Designing a nanobody against a YetF domain-containing protein

The target, a YetF domain-containing protein from Bacillales: MPSKGVSVPVTLIRDGEVLWEEIIDMGFNESLLKSQLNTQNIIDYKDVFIAEWLQGDGLFLQLFKN

The starting nanobody: QVQLVESGGGLVQAGGSLRLSCAASGITFSTGVMGWYRQAPGKERELVAGIASAIDYLYYADSVKGRFTISRDNAKNTVYLQMNSLKPEDTAVYYCAANSRSSPTTNYWGQGTQVTVSS

Backbone model:
């Protein structure tokens, strides 16, 4: 159903911790999450303050050191 | 076009207070992530306080807990950093950073505002 043409971001990592229920609910797995992080040169989840997924746009990252 | 404009920096004696402002245009804060970062000479730019609005979450670095308070005013599309009990170690350029729903893989940065704390 096309509502207002805006997707809601899904938080996948918060304060260095992966929100695994959100990962699974989206149909992701750890391999796919790691692939997405690696495209932005992030190896360690603990470096991530916030990771948000927006369908159509991809993964947004905000890091503790940037 | 997204623009972030920091203001409120300056020279202050140790123990003093400053309030930084980050006024945004071209972005809404209701679902975004906002952060105040700082960079001291010779150091990496580090997050000192953040708001993740979609999950109503506030973050403070250990070095500023109890002294700094992040807040926002959605009507003015502005985020604030209240800095109390300032120490010389807080001396840095402070940057506002934000994401955008229209460009979620891009952080937007202001030009920074200098905070200098003298003893």
């Amino acid at each position: 159903m096309p509502s207002k043409g805006v997707s809601v971001p899904v938080t996948l990592i918060r304060d260095g911790e992966v929100l695994w229920e959100e990962i699974i609910d989206m149909g992701f797995n750890e391999s796919l999450l790691k692939s997405q992080l690696n495209t932005q040169n992030i190896i360690d989840y603990k470096d991530v303050f916030i990771a948000e997924w927006l369908q159509g746009d991809g993964l947004f990252l905000q890091l503790f050191k940037n | 076009q997204v623009q972030l404009v920091e203001s409120g920096g300056g020279l202050v004696q140790a123990g003093g207070s400053l309030r930084l402002s980050c006024a945004a245009s071209g972005i809404t804060f209701s679902t975004g992530v906002m952060g105040w970062y700082r960079q001291a000479p010779g150091k990496e730019r580090e997050l000192v306080a953040g708001i993740a609005s979609a999950i109503d979450y506030l973050y403070y670095a250990d070095s500023v807990k109890g002294r700094f308070t992040i807040s926002r005013d959605n009507a003015k599309n502005t985020v604030y950093l209240q800095m109390n009990s300032l120490k010389p170690e807080d001396t840095a350029v402070y940057y506002c950073a934000a994401n955008s729903r229209s460009s979620p893989t891009t952080n937007y940065w202001g030009q920074g505002t200098q905070v200098t704390v003298s003893s």

The site lies mostly on the target's strands. The binder's CDR1 residue Val33 rests against target Phe49, Ile50, Phe60 and Gln62, CDR2 reaches toward target Arg14 and Asp15, and CDR3 lies by target Leu54, Phe60 and Leu61. Framework residues hydrogen-bond to the target's backbone from Leu63 to Asn66. All structures and binding effects here are computed rather than measured, and could be mistaken. Numbering is sequential along each chain, and every change is in the binder.

Asn99→Gln in CDR3 is expected to lower affinity for the target. Asn99 lies against target Phe60, whereas the mutant cannot be placed reliably. The amide chemistry is unchanged, so the extra length may be the difficulty. The starting design remains the running best.

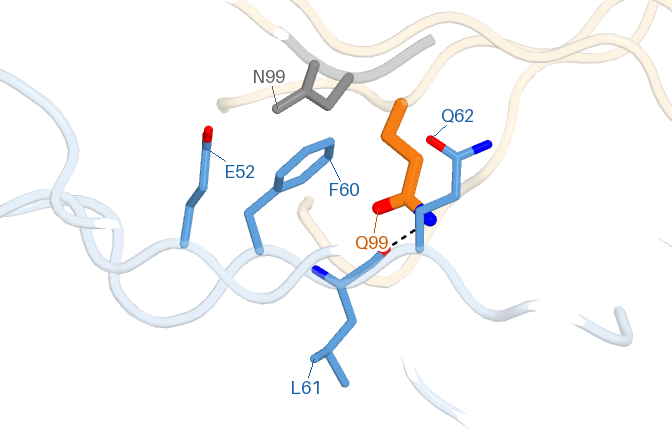
Asn99→Gln near target Phe60 and Gln62, with the old side chain gray, the new one orange and target residues blue. Each close-up shows one of several predicted models, with close polar atoms joined by dashes; only those that persist from model to model count as bonds in the text.

The predicted effect of Tyr59→His with Pro104→Thr on binding is positive. In CDR2, His59 keeps tyrosine's contacts with target Phe49 and Phe64 and adds a hydrogen bond to target Asp15. In CDR3, Thr104 gives up proline's contacts with target Leu54 and Asp57. The new bond is a plausible benefit, though neither change is tested alone. Both carry forward.

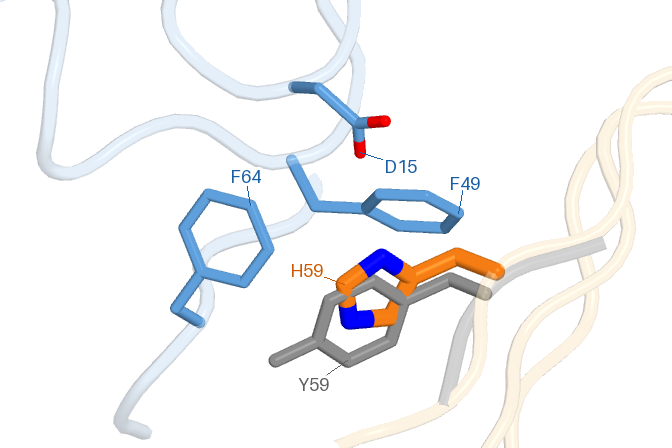
Tyr59→His with target Asp15, Phe49 and Phe64.

Combining Gly35→Trp, Asn99→Tyr, Thr104→Leu and Asn107→Gln presumably makes the binder far inferior to the running best. No dependable complex emerges. Gly35 in CDR1 grazes target Gln62 and both asparagines lie against target Phe60, so larger side chains may crowd this strand. All are dropped.

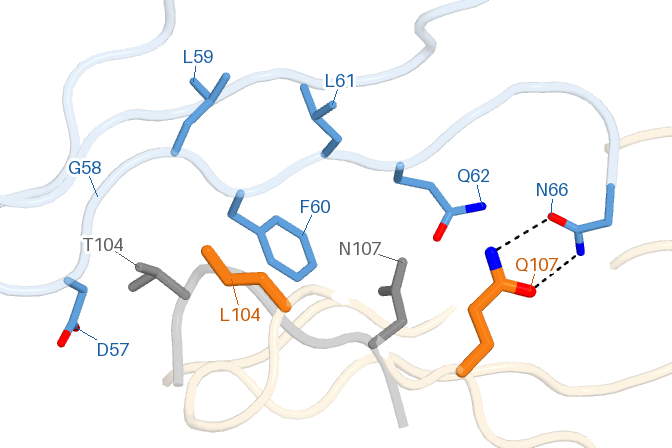
Asn107→Gln and Thr104→Leu beside the target stretch from Asp57 to Gln62.

With Arg101→Lys and Asn107→Ser, affinity probably sinks below the running best. Arg101 only brushes target Leu54 and Asp57, and lysine brushes just Leu54. The shorter Ser107 loses most of asparagine's contact with target Phe60, which may be the greater cost. Neither is kept.

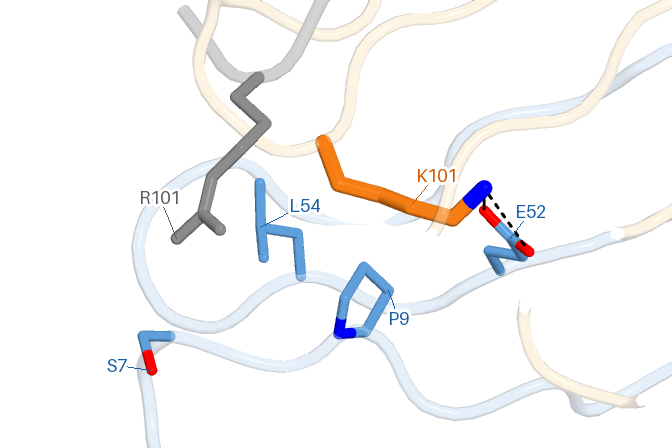
Arg101→Lys near target Pro9, Glu52 and Leu54.

The Asn107→Pro mutant is set against the running best, and its predicted binding is superior. Proline still sits against target Phe60, and nearby binder Thr105 gains a backbone-to-backbone hydrogen bond with target Leu61. Proline restricts the backbone, so it may hold CDR3 in a shape that pairs with the target's strand. Pro107 carries forward.

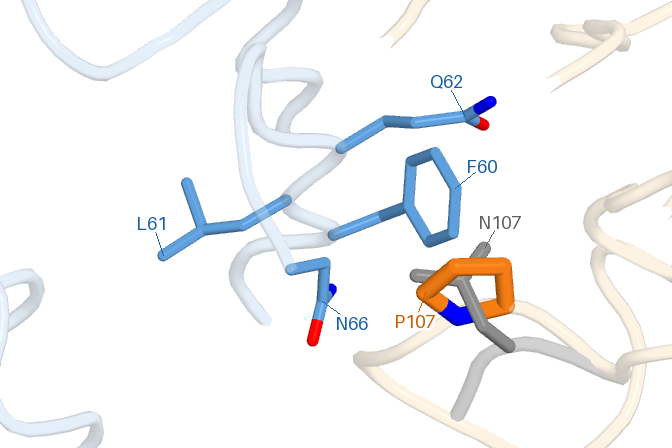
Asn107→Pro with target Phe60, Leu61 and Gln62.

Judged against the running best, a mutant with Gly35→Tyr, Gly50→Asn, Ile55→Pro and Thr105→Leu has a much looser predicted hold. Its position on the target is unresolved. The glycines skim target Gln62 and Phe49 and may have little room to grow, while Ile55 ordinarily meets target Thr11 and Arg14, and Thr105 meets target Leu59 and Leu61. No single culprit can be named, and the set is dropped.

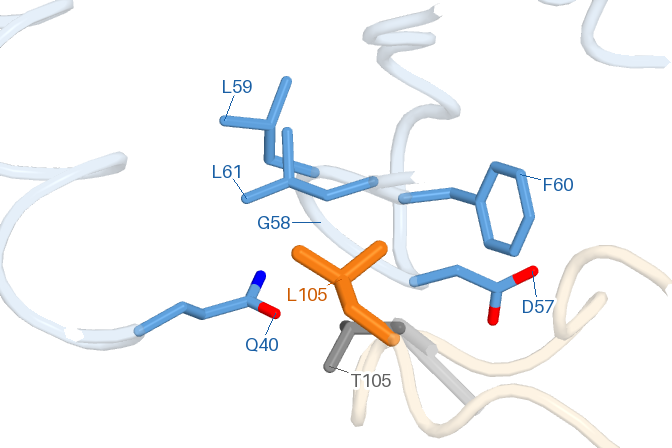
Thr105→Leu, overlaid on the earlier pose, near target Leu59, Phe60 and Leu61.

Ala54→Lys, Tyr57→His and Ser102→Arg together are expected to lower affinity sharply. His57 keeps target Arg14 but loses tyrosine's contacts with target Asp15 and Phe49. Lys54 and Arg102 make only glancing contacts. Binder Ser53 gains hydrogen bonds to target Glu52, but binder Val33, Tyr37 and Ile55 each lose a contact, suggesting that the interface shifts. The running best stands.

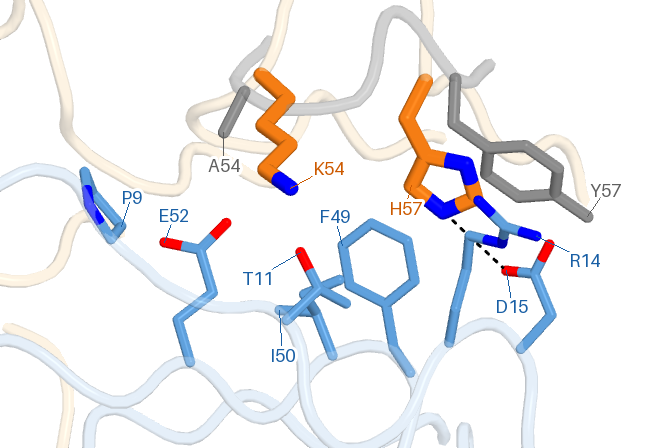
Tyr57→His and Ala54→Lys near target Thr11, Arg14, Asp15 and Glu52.

The predicted effect of Tyr57→Lys with Ala97→Tyr is strongly negative, and no trustworthy bound structure results. Lysine removes the ring that lies against target Arg14 and Phe49 and brings a like charge near that arginine. Tyrosine adds bulk in CDR3 where alanine just reaches target Gln62. Either could hurt, and neither is kept.

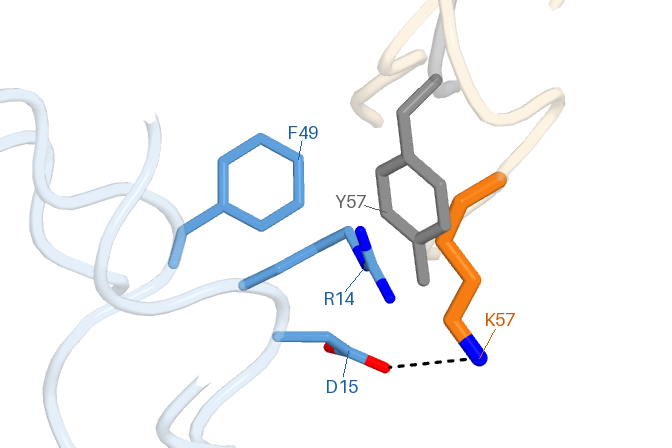
Tyr57→Lys with target Arg14, Asp15 and Phe49.

His59→Tyr, Arg101→Val and Pro107→Glu presumably leave the binder far inferior to the running best. The mutant has no reliable placement. In the running best, Arg101 now touches target Pro9 and forms a salt bridge with target Glu52, which valine cannot do. Glutamate also replaces the helpful proline with a charge beside target Phe60. The effects cannot be separated, and all are dropped.

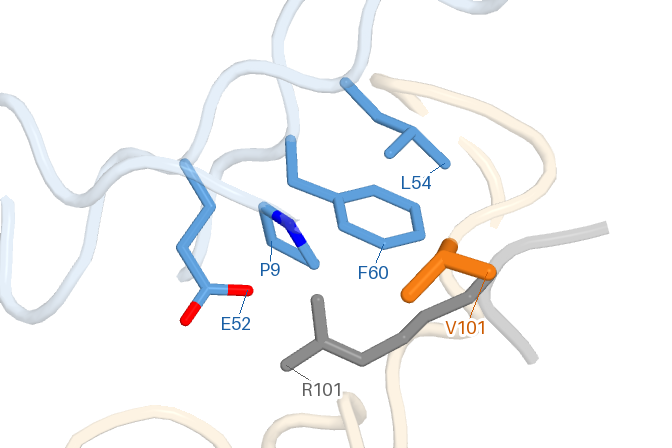
Arg101→Val near target Pro9, Glu52, Leu54 and Phe60.

With Gly50→Leu, Tyr57→Phe and Thr104→Phe, affinity probably falls far below the running best. The binding geometry is uncertain. Phe57 has no hydroxyl to offer target Asp15, and the other changes put large side chains where contact with target Phe49 and Phe60 was faint. Faint contact need not mean spare room. None carries forward.

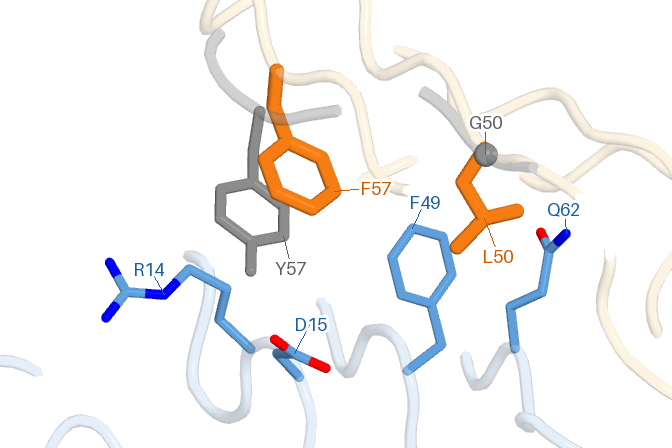
Tyr57→Phe and Gly50→Leu, overlaid on the earlier pose, with target Arg14, Asp15 and Phe49.

Compared with the running best, the Asn99→Gly mutant's predicted binding is far inferior. It removes the side chain that lies against target Phe60, and no convincing complex forms. In this CDR3, glycine may leave a gap or loosen the loop. Asn99 stays.

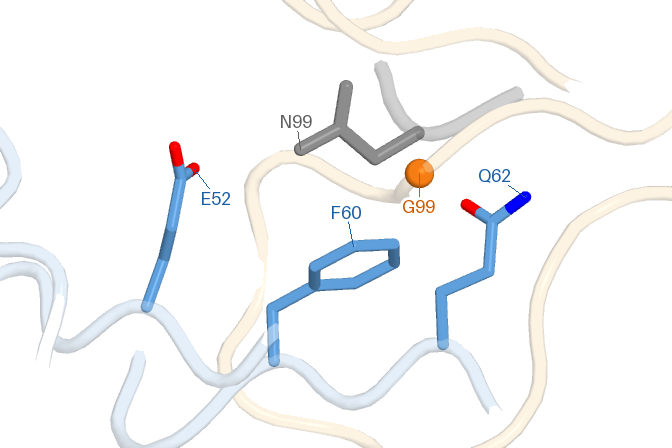
Asn99→Gly, overlaid on the earlier pose, near target Glu52, Phe60 and Gln62.

A mutant with Ile55→Tyr, Tyr57→His, Arg101→Tyr and Thr105→Trp has a far looser predicted hold than the running best. It cannot be positioned with confidence. Large rings replace side chains already fitted against target Thr11, Glu52 and Leu59, so crowding is plausible, and histidine's part is unknown. The set is dropped.

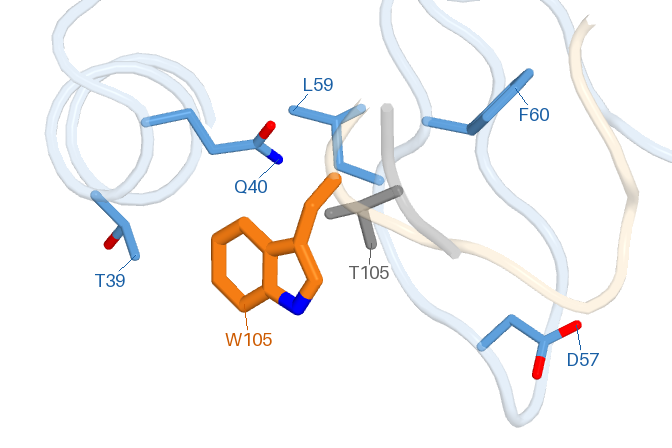
Thr105→Trp near target Gln40, Leu59 and Phe60.

Ile51→Met, Ile55→Asn and Pro107→Tyr are expected to lower affinity greatly. Met51, like isoleucine, only grazes target Phe49, while Asn55 loses target Thr11 and most of its contact with target Arg14. Tyr107 reaches target Phe60 and Gln62, but Thr105's backbone bond to target Leu61 disappears, consistent with proline having shaped the loop. The running best is unchanged.

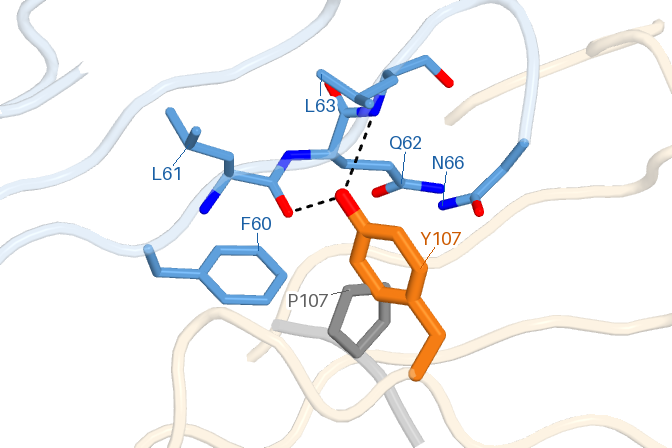
Pro107→Tyr with target Phe60, Leu61 and Gln62.

The predicted effect of Tyr57→His, Ala97→Ser and Ser102→Arg is positive. Ser97 turns a faint contact with target Gln62 into a hydrogen bond. His57 loses target Phe49 but retains target Arg14 and the bond to target Asp15, and Arg102 merely brushes target Asp57. The same histidine and arginine fared badly alongside Lys54, so having Ser97, avoiding Lys54, or both makes the difference. All three changes carry forward.

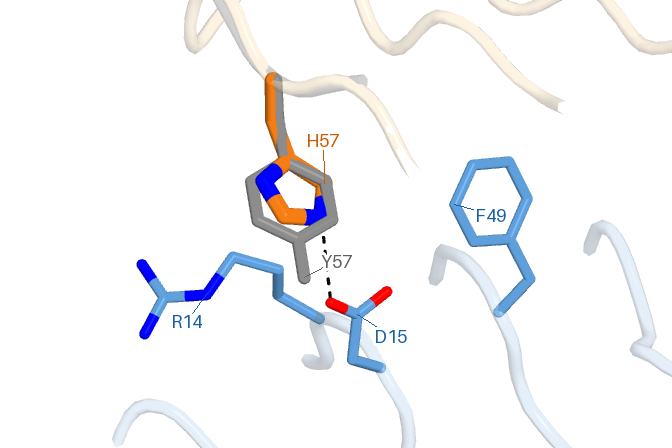
Tyr57→His beside target Arg14, Asp15 and Phe49.

Val33→Ile, Asn99→Gly, Arg101→Val and Ser103→Arg presumably make the binder superior to the running best. Arg101 had by now no stable contact, whereas Val101 nestles among target Pro9, Glu52, Trp53, Leu54, Leu59 and Phe60, a largely hydrophobic patch. Ile33 extends valine's reach to target Glu52, and Arg103 has no lasting contact. Binder Arg102 gains a hydrogen bond to target Ser7's backbone, and Thr104 settles against target Phe60. Gly99 and Val101 each appeared in poor mutants earlier; together, the glycine may give the valine room to settle. The whole set carries forward.

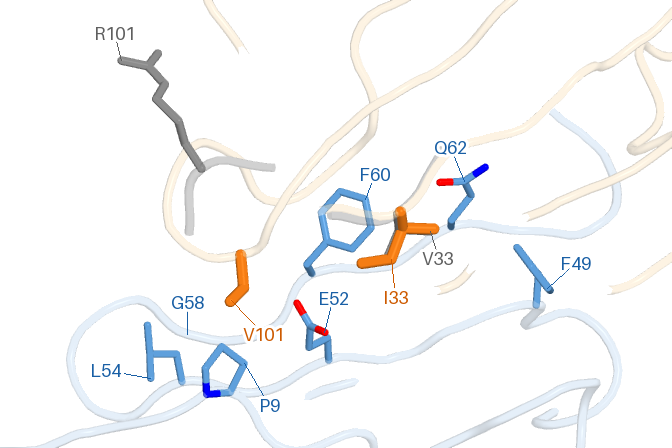
Val33→Ile and Arg101→Val with target Pro9, Phe49, Glu52, Leu54 and Phe60.

With the reversions Ile33→Val, His57→Tyr and Ser97→Ala, plus Arg102→Gly, affinity probably sinks below the running best. Tyr57 regains target Phe49, but Val33 loses target Glu52, and the hydrogen bonds to target Gln62 and Ser7 vanish. These losses seem to outweigh the gain, and none of the changes is kept.

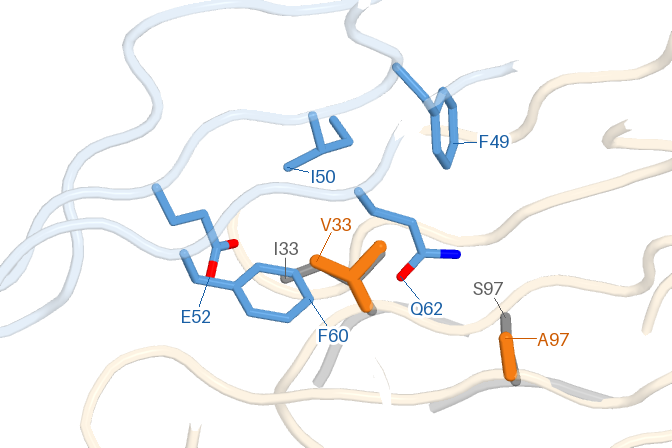
Ile33→Val and Ser97→Ala near target Glu52, Phe60 and Gln62.

Set against the running best, the Gly99→Leu mutant is predicted to bind far less well. Leucine contacts target Phe60 and Leu61, where glycine scarcely reached Phe60. However, Ile33 loses target Phe60 and Val101 loses target Glu52 and Trp53. The added bulk appears to displace more useful neighbours, so Gly99 stays.

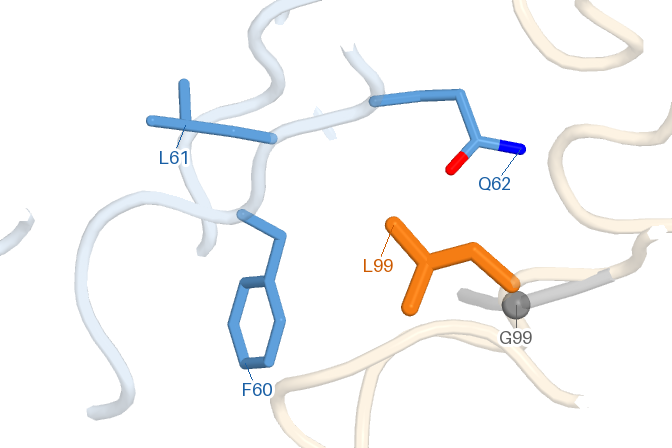
Gly99→Leu with target Phe60, Leu61 and Gln62.

Judged against the running best, the Ser97→Gly mutant's predicted hold is much looser. The hydrogen bond to target Gln62 goes, and Val101 loses target Pro9, Glu52 and Trp53. Serine probably both anchors the base of CDR3 and steadies the loop beyond it. It is retained.

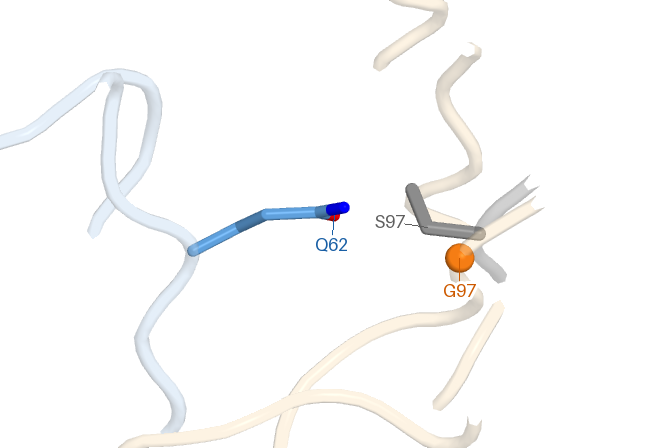
Ser97→Gly beside target Gln62.

Ile33→Met, Gly50→Asp, Ser97→Lys and Gly99→Ala are expected to lower affinity steeply. The complex cannot be modelled reliably. Each change lengthens a side chain near target Phe49, Phe60 or Gln62, and two introduce charges, so crowding or charge burial may be responsible. All are dropped.

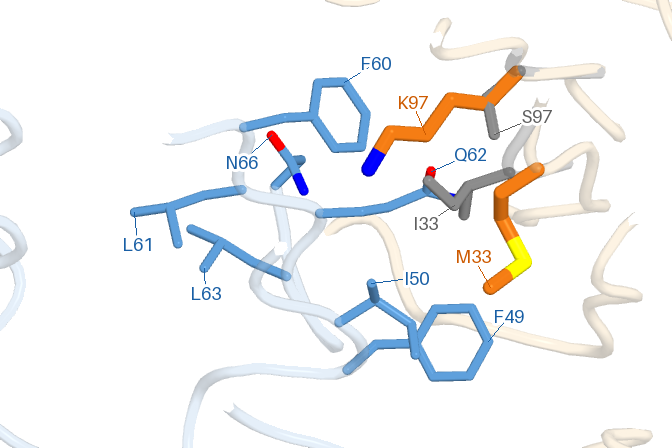
Ile33→Met and Ser97→Lys, overlaid on the earlier pose, near target Phe49, Phe60 and Gln62.

The best design overall carries Ile33, His57, His59, Ser97, Gly99, Val101, Arg102, Arg103, Thr104 and Pro107. It has a confidently modelled interface and is predicted to bind far better than the start.

Its sequence: QVQLVESGGGLVQAGGSLRLSCAASGITFSTGIMGWYRQAPGKERELVAGIASAIDHLHYADSVKGRFTISRDNAKNTVYLQMNSLKPEDTAVYYCSAGSVRRTTTPYWGQGTQVTVSS

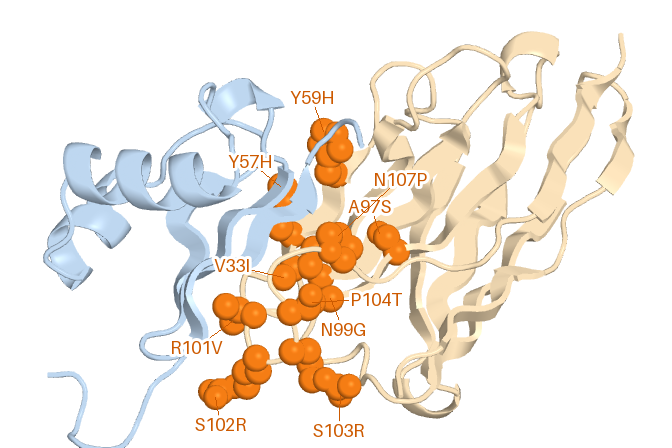
The final complex, with the target pale blue, the binder pale orange and side chains that differ from the start as orange spheres.

The predictions favor compact hydrophobic side chains over the target's Phe49, Ile50, Leu54 and Phe60, supplied by binder Ile33 and Val101. They favor a small hydrogen-bonding residue at 97 for target Gln62, and proline at 107, which appears to help Thr105 pair with target Leu61. In CDR2, the preferred designs keep Ile55 against target Thr11 and Arg14, a ring at 57 that can hydrogen-bond to target Asp15, and His59 against target Phe49 and Phe64. Framework Tyr37, Arg45 and Leu47 hold the target's terminal backbone and are never varied.

The predictions disfavor larger side chains at 99 and, on the weaker evidence of combined changes, added bulk or charge at 35, 50 and 97. Position 99 depends on its neighbours: asparagine is favored with Arg101, and glycine in the loop containing Val101, so CDR3 is best judged as a whole.